# Shaping a minibinder for a CENP-V/GFA domain-containing protein

The starting design is a 72-residue minibinder that lays its second and third helices across strands and neighboring loops of its target, a CENP-V/GFA domain-containing protein. Every structure and outcome here comes from a prediction, and no binding has been measured.

Target, possibly one domain of the protein: MFRLVQARRKIVIKGSCYCGAVRFELLNKPSMMGTCHCSRCRKAGASTIVFVKQADLRWVQGRENVTLFQPEAPYKYGRCFCMTCGTSLGEILSQEDSFPIAANALDEDIGLKVQFHEHVAEKPDWYEICDEAPQSEVHPEQA

Starting binder: QDPEKMTVKELLEEALKALKAGKEKLFFYYWDAANDKDEAQGGKFRRQVAVLMMVFLHSKYYGVVPDTDVNN

The predicted pose of the binder on its target:
Amino acid sequence: MFRLVQARRKIVIKGSCYCGAVRFELLNKPSMMGTCHCSRCRKAGASTIVFVKQADLRWVQGRENVTLFQPEAPYKYGRCFCMTCGTSLGEILSQEDSFPIAANALDEDIGLKVQFHEHVAEKPDWYEICDEAPQSEVHPEQA
Amino acid sequence: QDPEKMTVKELLEEALKALKAGKEKLFFYYWDAANDKDEAQGGKFRRQVAVLMMVFLHSKYYGVVPDTDVNN
Repeated sequence: MFRLVQARRKIVIKGSCYCGAVRFELLNKPSMMGTCHCSRCRKAGASTIVFVKQADLRWVQGRENVTLFQPEAPYKYGRCFCMTCGTSLGEILSQEDSFPIAANALDEDIGLKVQFHEHVAEKPDWYEICDEAPQSEVHPEQA
Repeated sequence: QDPEKMTVKELLEEALKALKAGKEKLFFYYWDAANDKDEAQGGKFRRQVAVLMMVFLHSKYYGVVPDTDVNN
């Protein structure tokens, strides 16, 4: 008779939506953290992103509760969110090798700071950037 | 090349080369190493590290390389 020590897989970073229906894990630290101030990121409530590798994403539950909004051309961001509570998840259903997800969906401190700000020309006046990270006005999105 | 034996500047140069070649996995290989090494050495290249990532993101999602100074 034996007893298996059920080793819980070492989890680097847990993620979830607000209501808990969607849960996932990142098996390694994301590559970076950046903030996009364009109106679409702001309206999604997901201005701050982390870039993750496909191999590092593990679904725990509720992948089927994720809704994808596919924009019309020329826009390329397929934005995902929990259909129950609306929590933004970024491109979490991407088939690419690496893709951005919403940093706000992470449940843990990941040791990253915002490294840059994009589309600052679209930043609303009521928001103040208080870090010293590089800022970019950026090119027109169709370009 | 062995990232542990490369300077931050050399790593960023290899990451840019990978970006121009469309080799995303290779870009992250060198960029991640540059970012980690720069942080460990006090962040003297934090602007260049950030700018190169912004260039990569613009290329990936907009198809346009921004007019940015990656050496600044």

On helix 3, M53, M54, F56 and L57 cover a hydrophobic patch formed by target M32, F51 and F116, while H58, Y61 and Y62 add hydrogen bonds. From helix 2, F28 and W31 join the patch, and D32 forms a salt bridge with target K53. The loop after helix 3 passes over target H139.

Each round mutates the best design so far, called the template.

## The face of helix 3

Round 1: what follows from R46Y and A50H, when R46 has no stable partner and A50 rests on target P134?

The variant ranks lower and is dropped. It cannot be placed reliably on the target, so its contacts are unknown. Histidine may be too bulky for the alanine's space, but either mutation could be responsible.

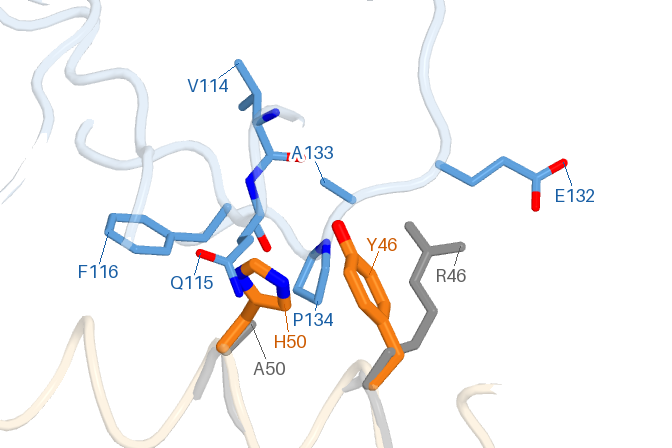
A50H and R46Y, overlaid on the template's pose near target Q115, F116 and P134, with old side chains in gray, new ones in orange and target residues in blue. In every panel, a dashed line is a polar contact in that particular model; a bond that most other predictions lack is treated as absent in the text.

Round 2: L57 lies against target F51 and F116, and Y62 touches and hydrogen-bonds to target H119. How do L57K and Y62F fare?

They score below the template, which stays. Again the binder finds no convincing position. A charge in the hydrophobic patch is a plausible cause, although removing the tyrosine hydroxyl may also matter.

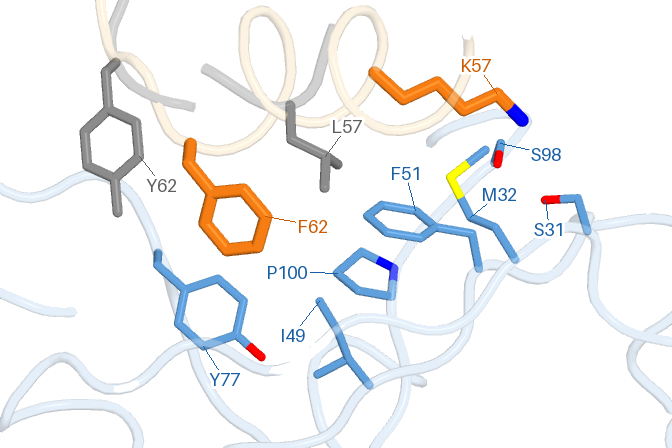
L57K and Y62F, with target residues including F51, Y77 and P100.

Round 3: M53 contacts target M32 and F116, K60 grazes target F51, K76 and E96, and R46 remains unpartnered. What do R46F, M53F and K60S do together?

The rank hardly moves, and the set is not kept. In a shifted pose, F53 adds target F51 to the methionine's partners, F46 skims target E132 to P134, and S60 holds no lasting contact. Gains and losses may be cancelling.

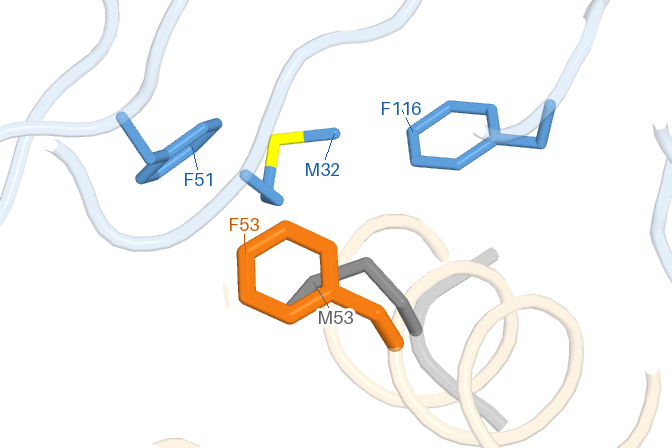
M53F beside target M32, F51 and F116.

Round 4: does V51I matter, given that the binder's V51 has no consistent contact?

The prediction is essentially unchanged, so the template keeps valine. The longer side chain reaches target E141, but a hydrocarbon touching a charged loop residue probably offers little.

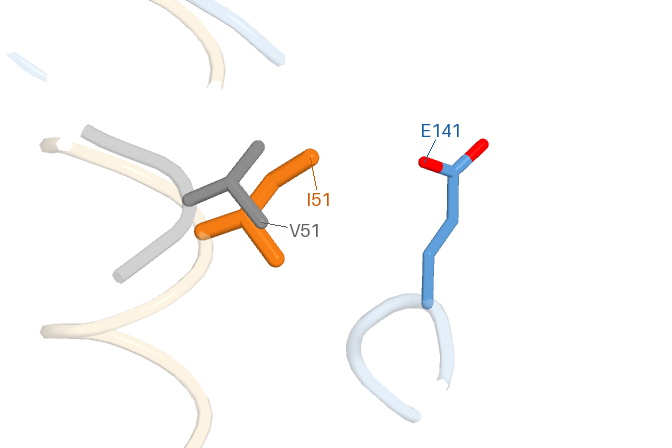
V51I and target E141.

Round 5: what happens when M53F alone replaces the methionine lying on target M32 and F116?

This design is predicted to bind more tightly and becomes the template. F53 retains both partners and reaches target F51, suggesting that a broad aromatic ring fills the patch better than a flexible chain. As the binder shifts, its E39 gains a salt bridge with target K29. The companion mutations in round 3 apparently masked the benefit.

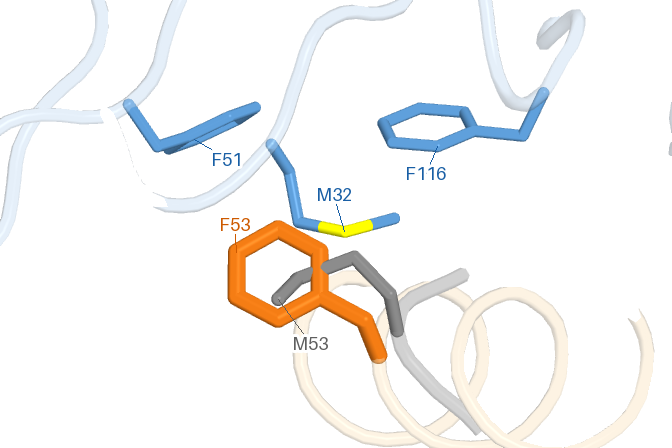
M53F with target M32, F51 and F116 around it.

## Along helix 2

Round 6: W31 now sits against target S31 and M32. Where does W31F rank?

It ranks higher and is carried forward. F31 touches only target M32, and the pose adjusts so that binder V49 meets that same methionine and A50 meets target P134. The smaller ring may let helix 3 settle closer.

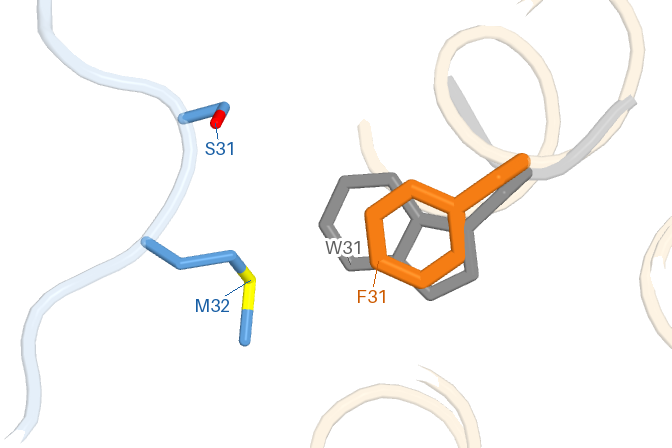
W31F next to target S31 and M32.

Round 7: what is the effect of E39L on a design whose E39 pairs with target K29?

The two designs come out about level, and E39 stays. Leucine finds no partner, but the binder moves, gaining hydrogen bonds from E24 to target S98 and from D32 to target S31. Either these compensate or the salt bridge is worth little.

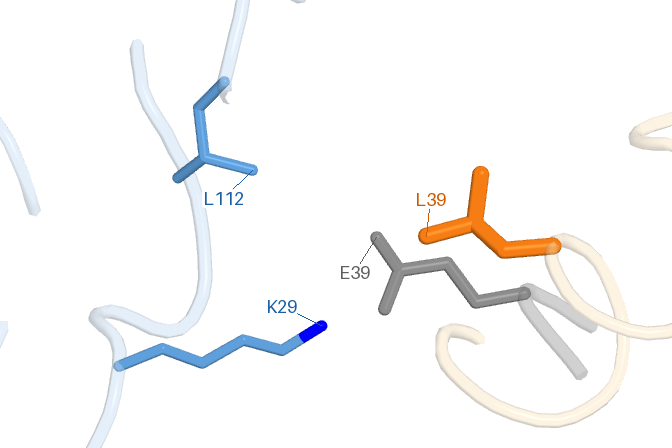
E39L, shown with target K29 and L112.

## The C-terminal tail and its surroundings

Round 8: T68 lies in the binder's tail, with no regular hold on the target. How does T68I compare?

It makes no clear difference and is set aside. I68 is just as unengaged, which may explain why. The pose shifts and binder R47 and Y62 pick up contacts, without any evident payoff.

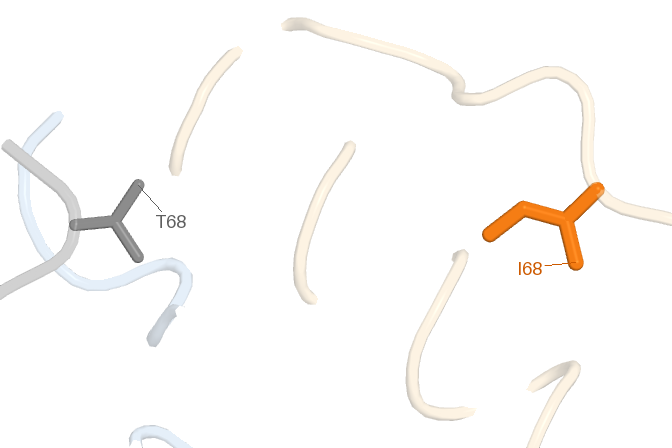
T68I, with the template overlaid on the new pose and no target residue near enough to draw.

Round 9: binder V51 now touches target P134, while P66 and T68 lack stable partners. What comes of V51I, P66E and T68V?

The trio comes out ahead in the prediction, and all three enter the template. The pose shifts, yet I51 still rests on target P134, and neither E66 nor V68 engages the target. The contacts do not explain the gain, and no single mutation can claim it.

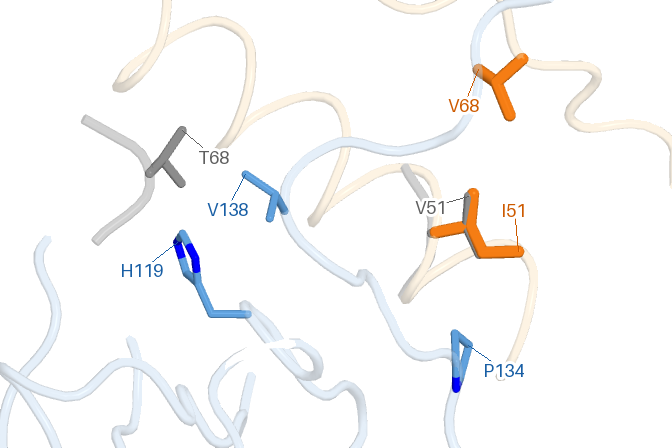
V51I and T68V, with target H119, P134 and V138.

Round 10: neither V65 nor D69 makes a persistent contact. What do V65P and D69V bring?

The predicted effect is positive, and both are kept. V69 hydrogen-bonds through its backbone to target S136, while P65 stays unpartnered. Elsewhere, binder E24 gains hydrogen bonding to target S98, and E39 loses its salt bridge. Proline restricts backbone motion and may steady the tail, or removing the aspartate may ease its approach to an acidic target loop. This round cannot separate the two.

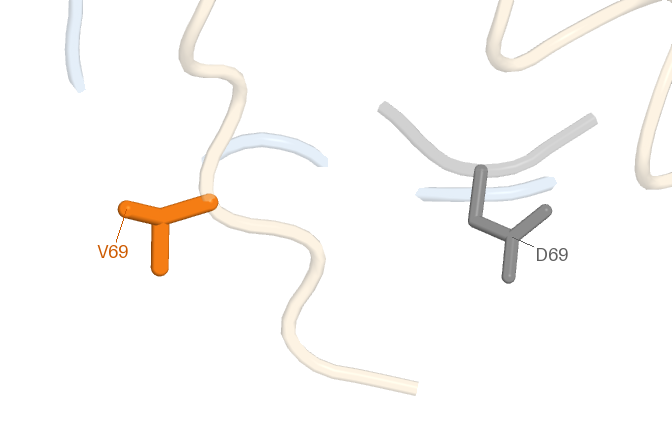
D69V, with the template superimposed on the new pose and no target residue within drawing range.

## The central patch and its rim

Round 11: F56 leans on target F51. How does the design respond to F56L?

It is predicted to bind more weakly, so F56 remains. Leucine no longer holds target F51, and binder E24 loses its hydrogen bonding to target S98. Hydrophobicity alone seems insufficient here: the position probably needs the ring's reach and flat surface.

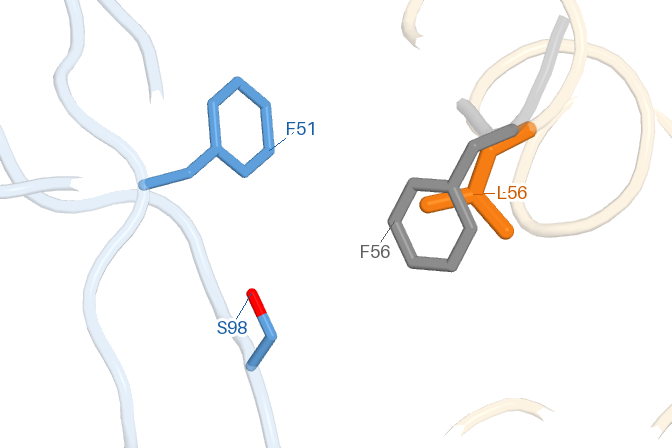
F56L near target F51 and S98.

Round 12: F28 touches target S31, F51, K53 and S98, L57 covers target F51 and F116, and E4 has no fixed partner. What results from E4I, F28L and L57R?

The variant scores far below the template and is discarded. L28 keeps only target S98, and I4 remains uninvolved. In the altered pose, R57 still contacts both target phenylalanines and even forms a salt bridge with target E118. That pairing probably cannot repay the cost of burying a charge, of losing the F28 ring, or both.

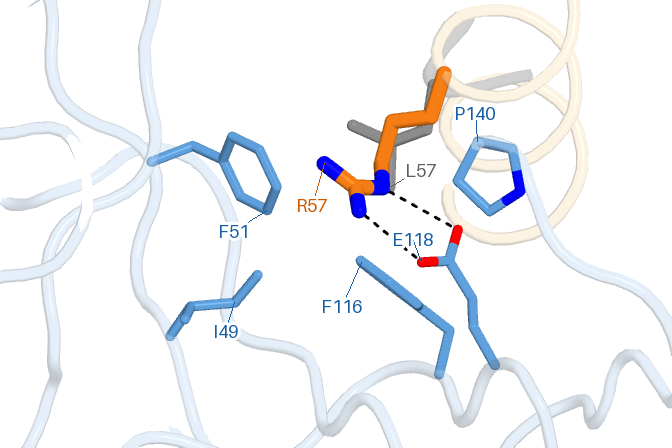
L57R among target residues including F51, F116 and E118.

Round 13: V49 rests on target M32, while N72 lies along target P134 and Q135 and hydrogen-bonds to the backbone of target A133 and Q135. How do V49I and N72E turn out?

They come out behind in the prediction, and neither is adopted. I49 only brushes target M32, and E72 loses the asparagine's contacts. An amide can donate hydrogen bonds where a carboxylate cannot, a likely contributor, though isoleucine may also fit less well.

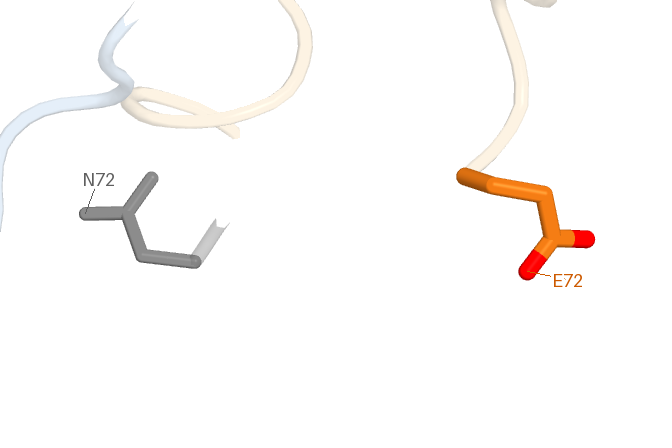
N72E, with the template laid over the new pose and no target residue close enough to show.

Round 14: F53 spans target M32, F51 and F116, Y62 touches and hydrogen-bonds to target Y77 and H139, and V68 just reaches target S136. What about F53D, Y62L and V68Y?

The predicted effect is strongly negative, and the template stands. No dependable pose emerges. Aspartate in the hydrophobic center is the leading suspect, since it would shed water without a compensating partner, but leucine also lacks the ring and hydroxyl of Y62, and V68Y cannot be cleared.

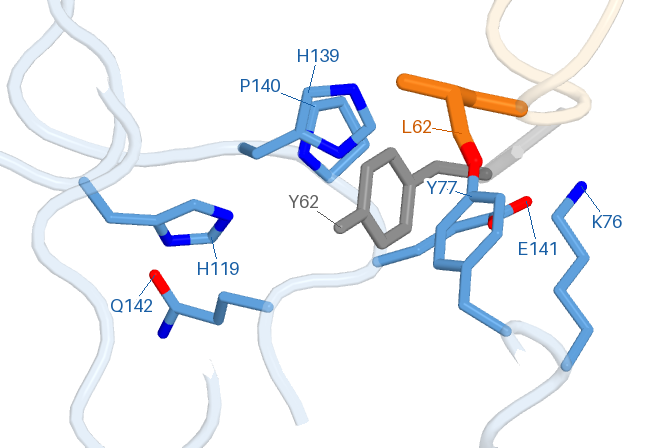
Y62L, with target residues including Y77, H119 and H139.

## Where helix 2 meets the patch

Round 15: F31 contacts target M32, the V69 backbone bonds to target S136, and Q41 has no steady partner. Where do F31W, Q41E and V69M land?

They rank far lower and are not retained. W31 again touches target S31 and M32, neither E41 nor M69 holds the target, and binder E24 lets go of target S98. Round 6 suggests that tryptophan carries some of the cost, and the lost tail bond may add to it.

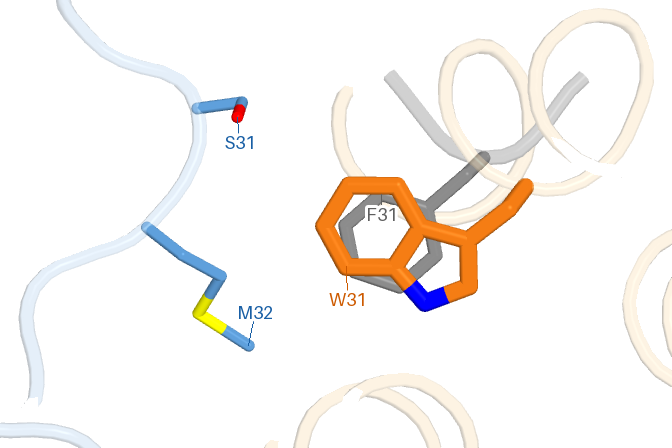
F31W alongside target S31 and M32.

Round 16: with F31 on target M32 and A40 making no sustained contact, what do F31Y and A40L do?

The pair falls far behind in the prediction, leaving the template in place. Y31 touches target S31 instead of M32, and L40 gains no partner. Binder V49 also leaves target M32, and H58 loses its hydrogen bond to target E118. The added hydroxyl may steer the ring off the methionine, though A40L could share the blame.

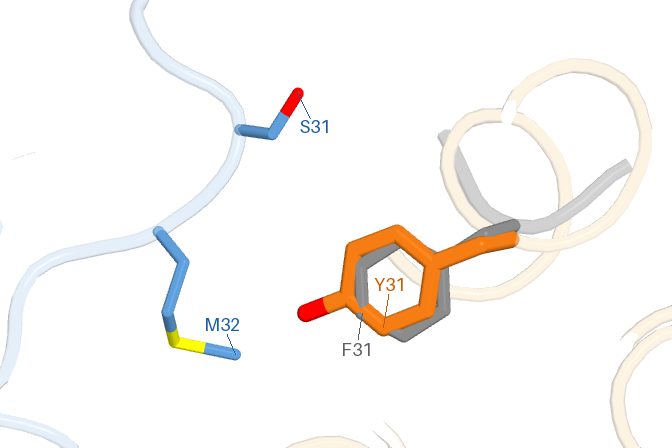
F31Y, shown with target S31 and M32.

## The whole interface

The best design is the one from round 10. It carries W31F, V51I, M53F, V65P, P66E, T68V and D69V, ranks far above the start, and has a confidently predicted interface.

Its sequence: QDPEKMTVKELLEEALKALKAGKEKLFFYYFDAANDKDEAQGGKFRRQVAILFMVFLHSKYYGVPEDVVVNN

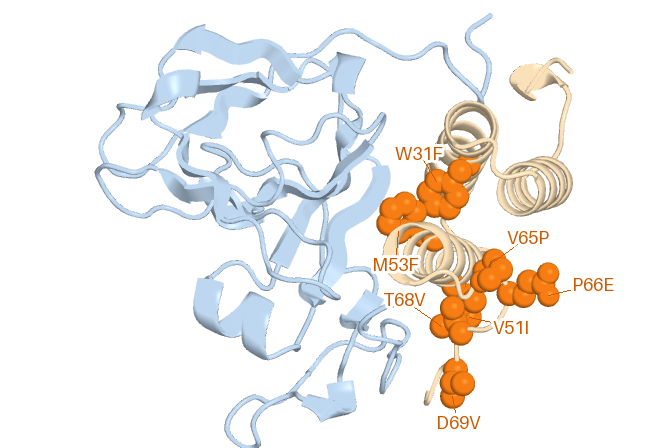
The final complex, with the target in pale blue, the binder in pale orange and side chains that differ from the start as orange spheres.

The predictions favor a binder that covers target M32, F51 and F116 with well-fitted hydrophobic side chains. Single mutations support phenylalanine at binder positions 31, 53 and 56, over tryptophan, methionine and leucine respectively. Keeping F28 and L57 also looks favorable, though that evidence comes from combined mutations.

Around this center, the favored design places polar partners: D32 with target K53, H58 with target E118, Y61 with target E91, and Y62 with target Y77 and H139. Its tail follows target A133 to E137, using backbone hydrogen bonds and the asparagines N71 and N72. The salt bridge from binder E39 appears dispensable.

With the caution due to mutations tested in groups, the predictions argue against charges at binder positions 53 and 57, bulk at 50, tyrosine at 31 and glutamate at 72. They favor a snug nonpolar center, with charges and hydrogen bonds kept to its rim.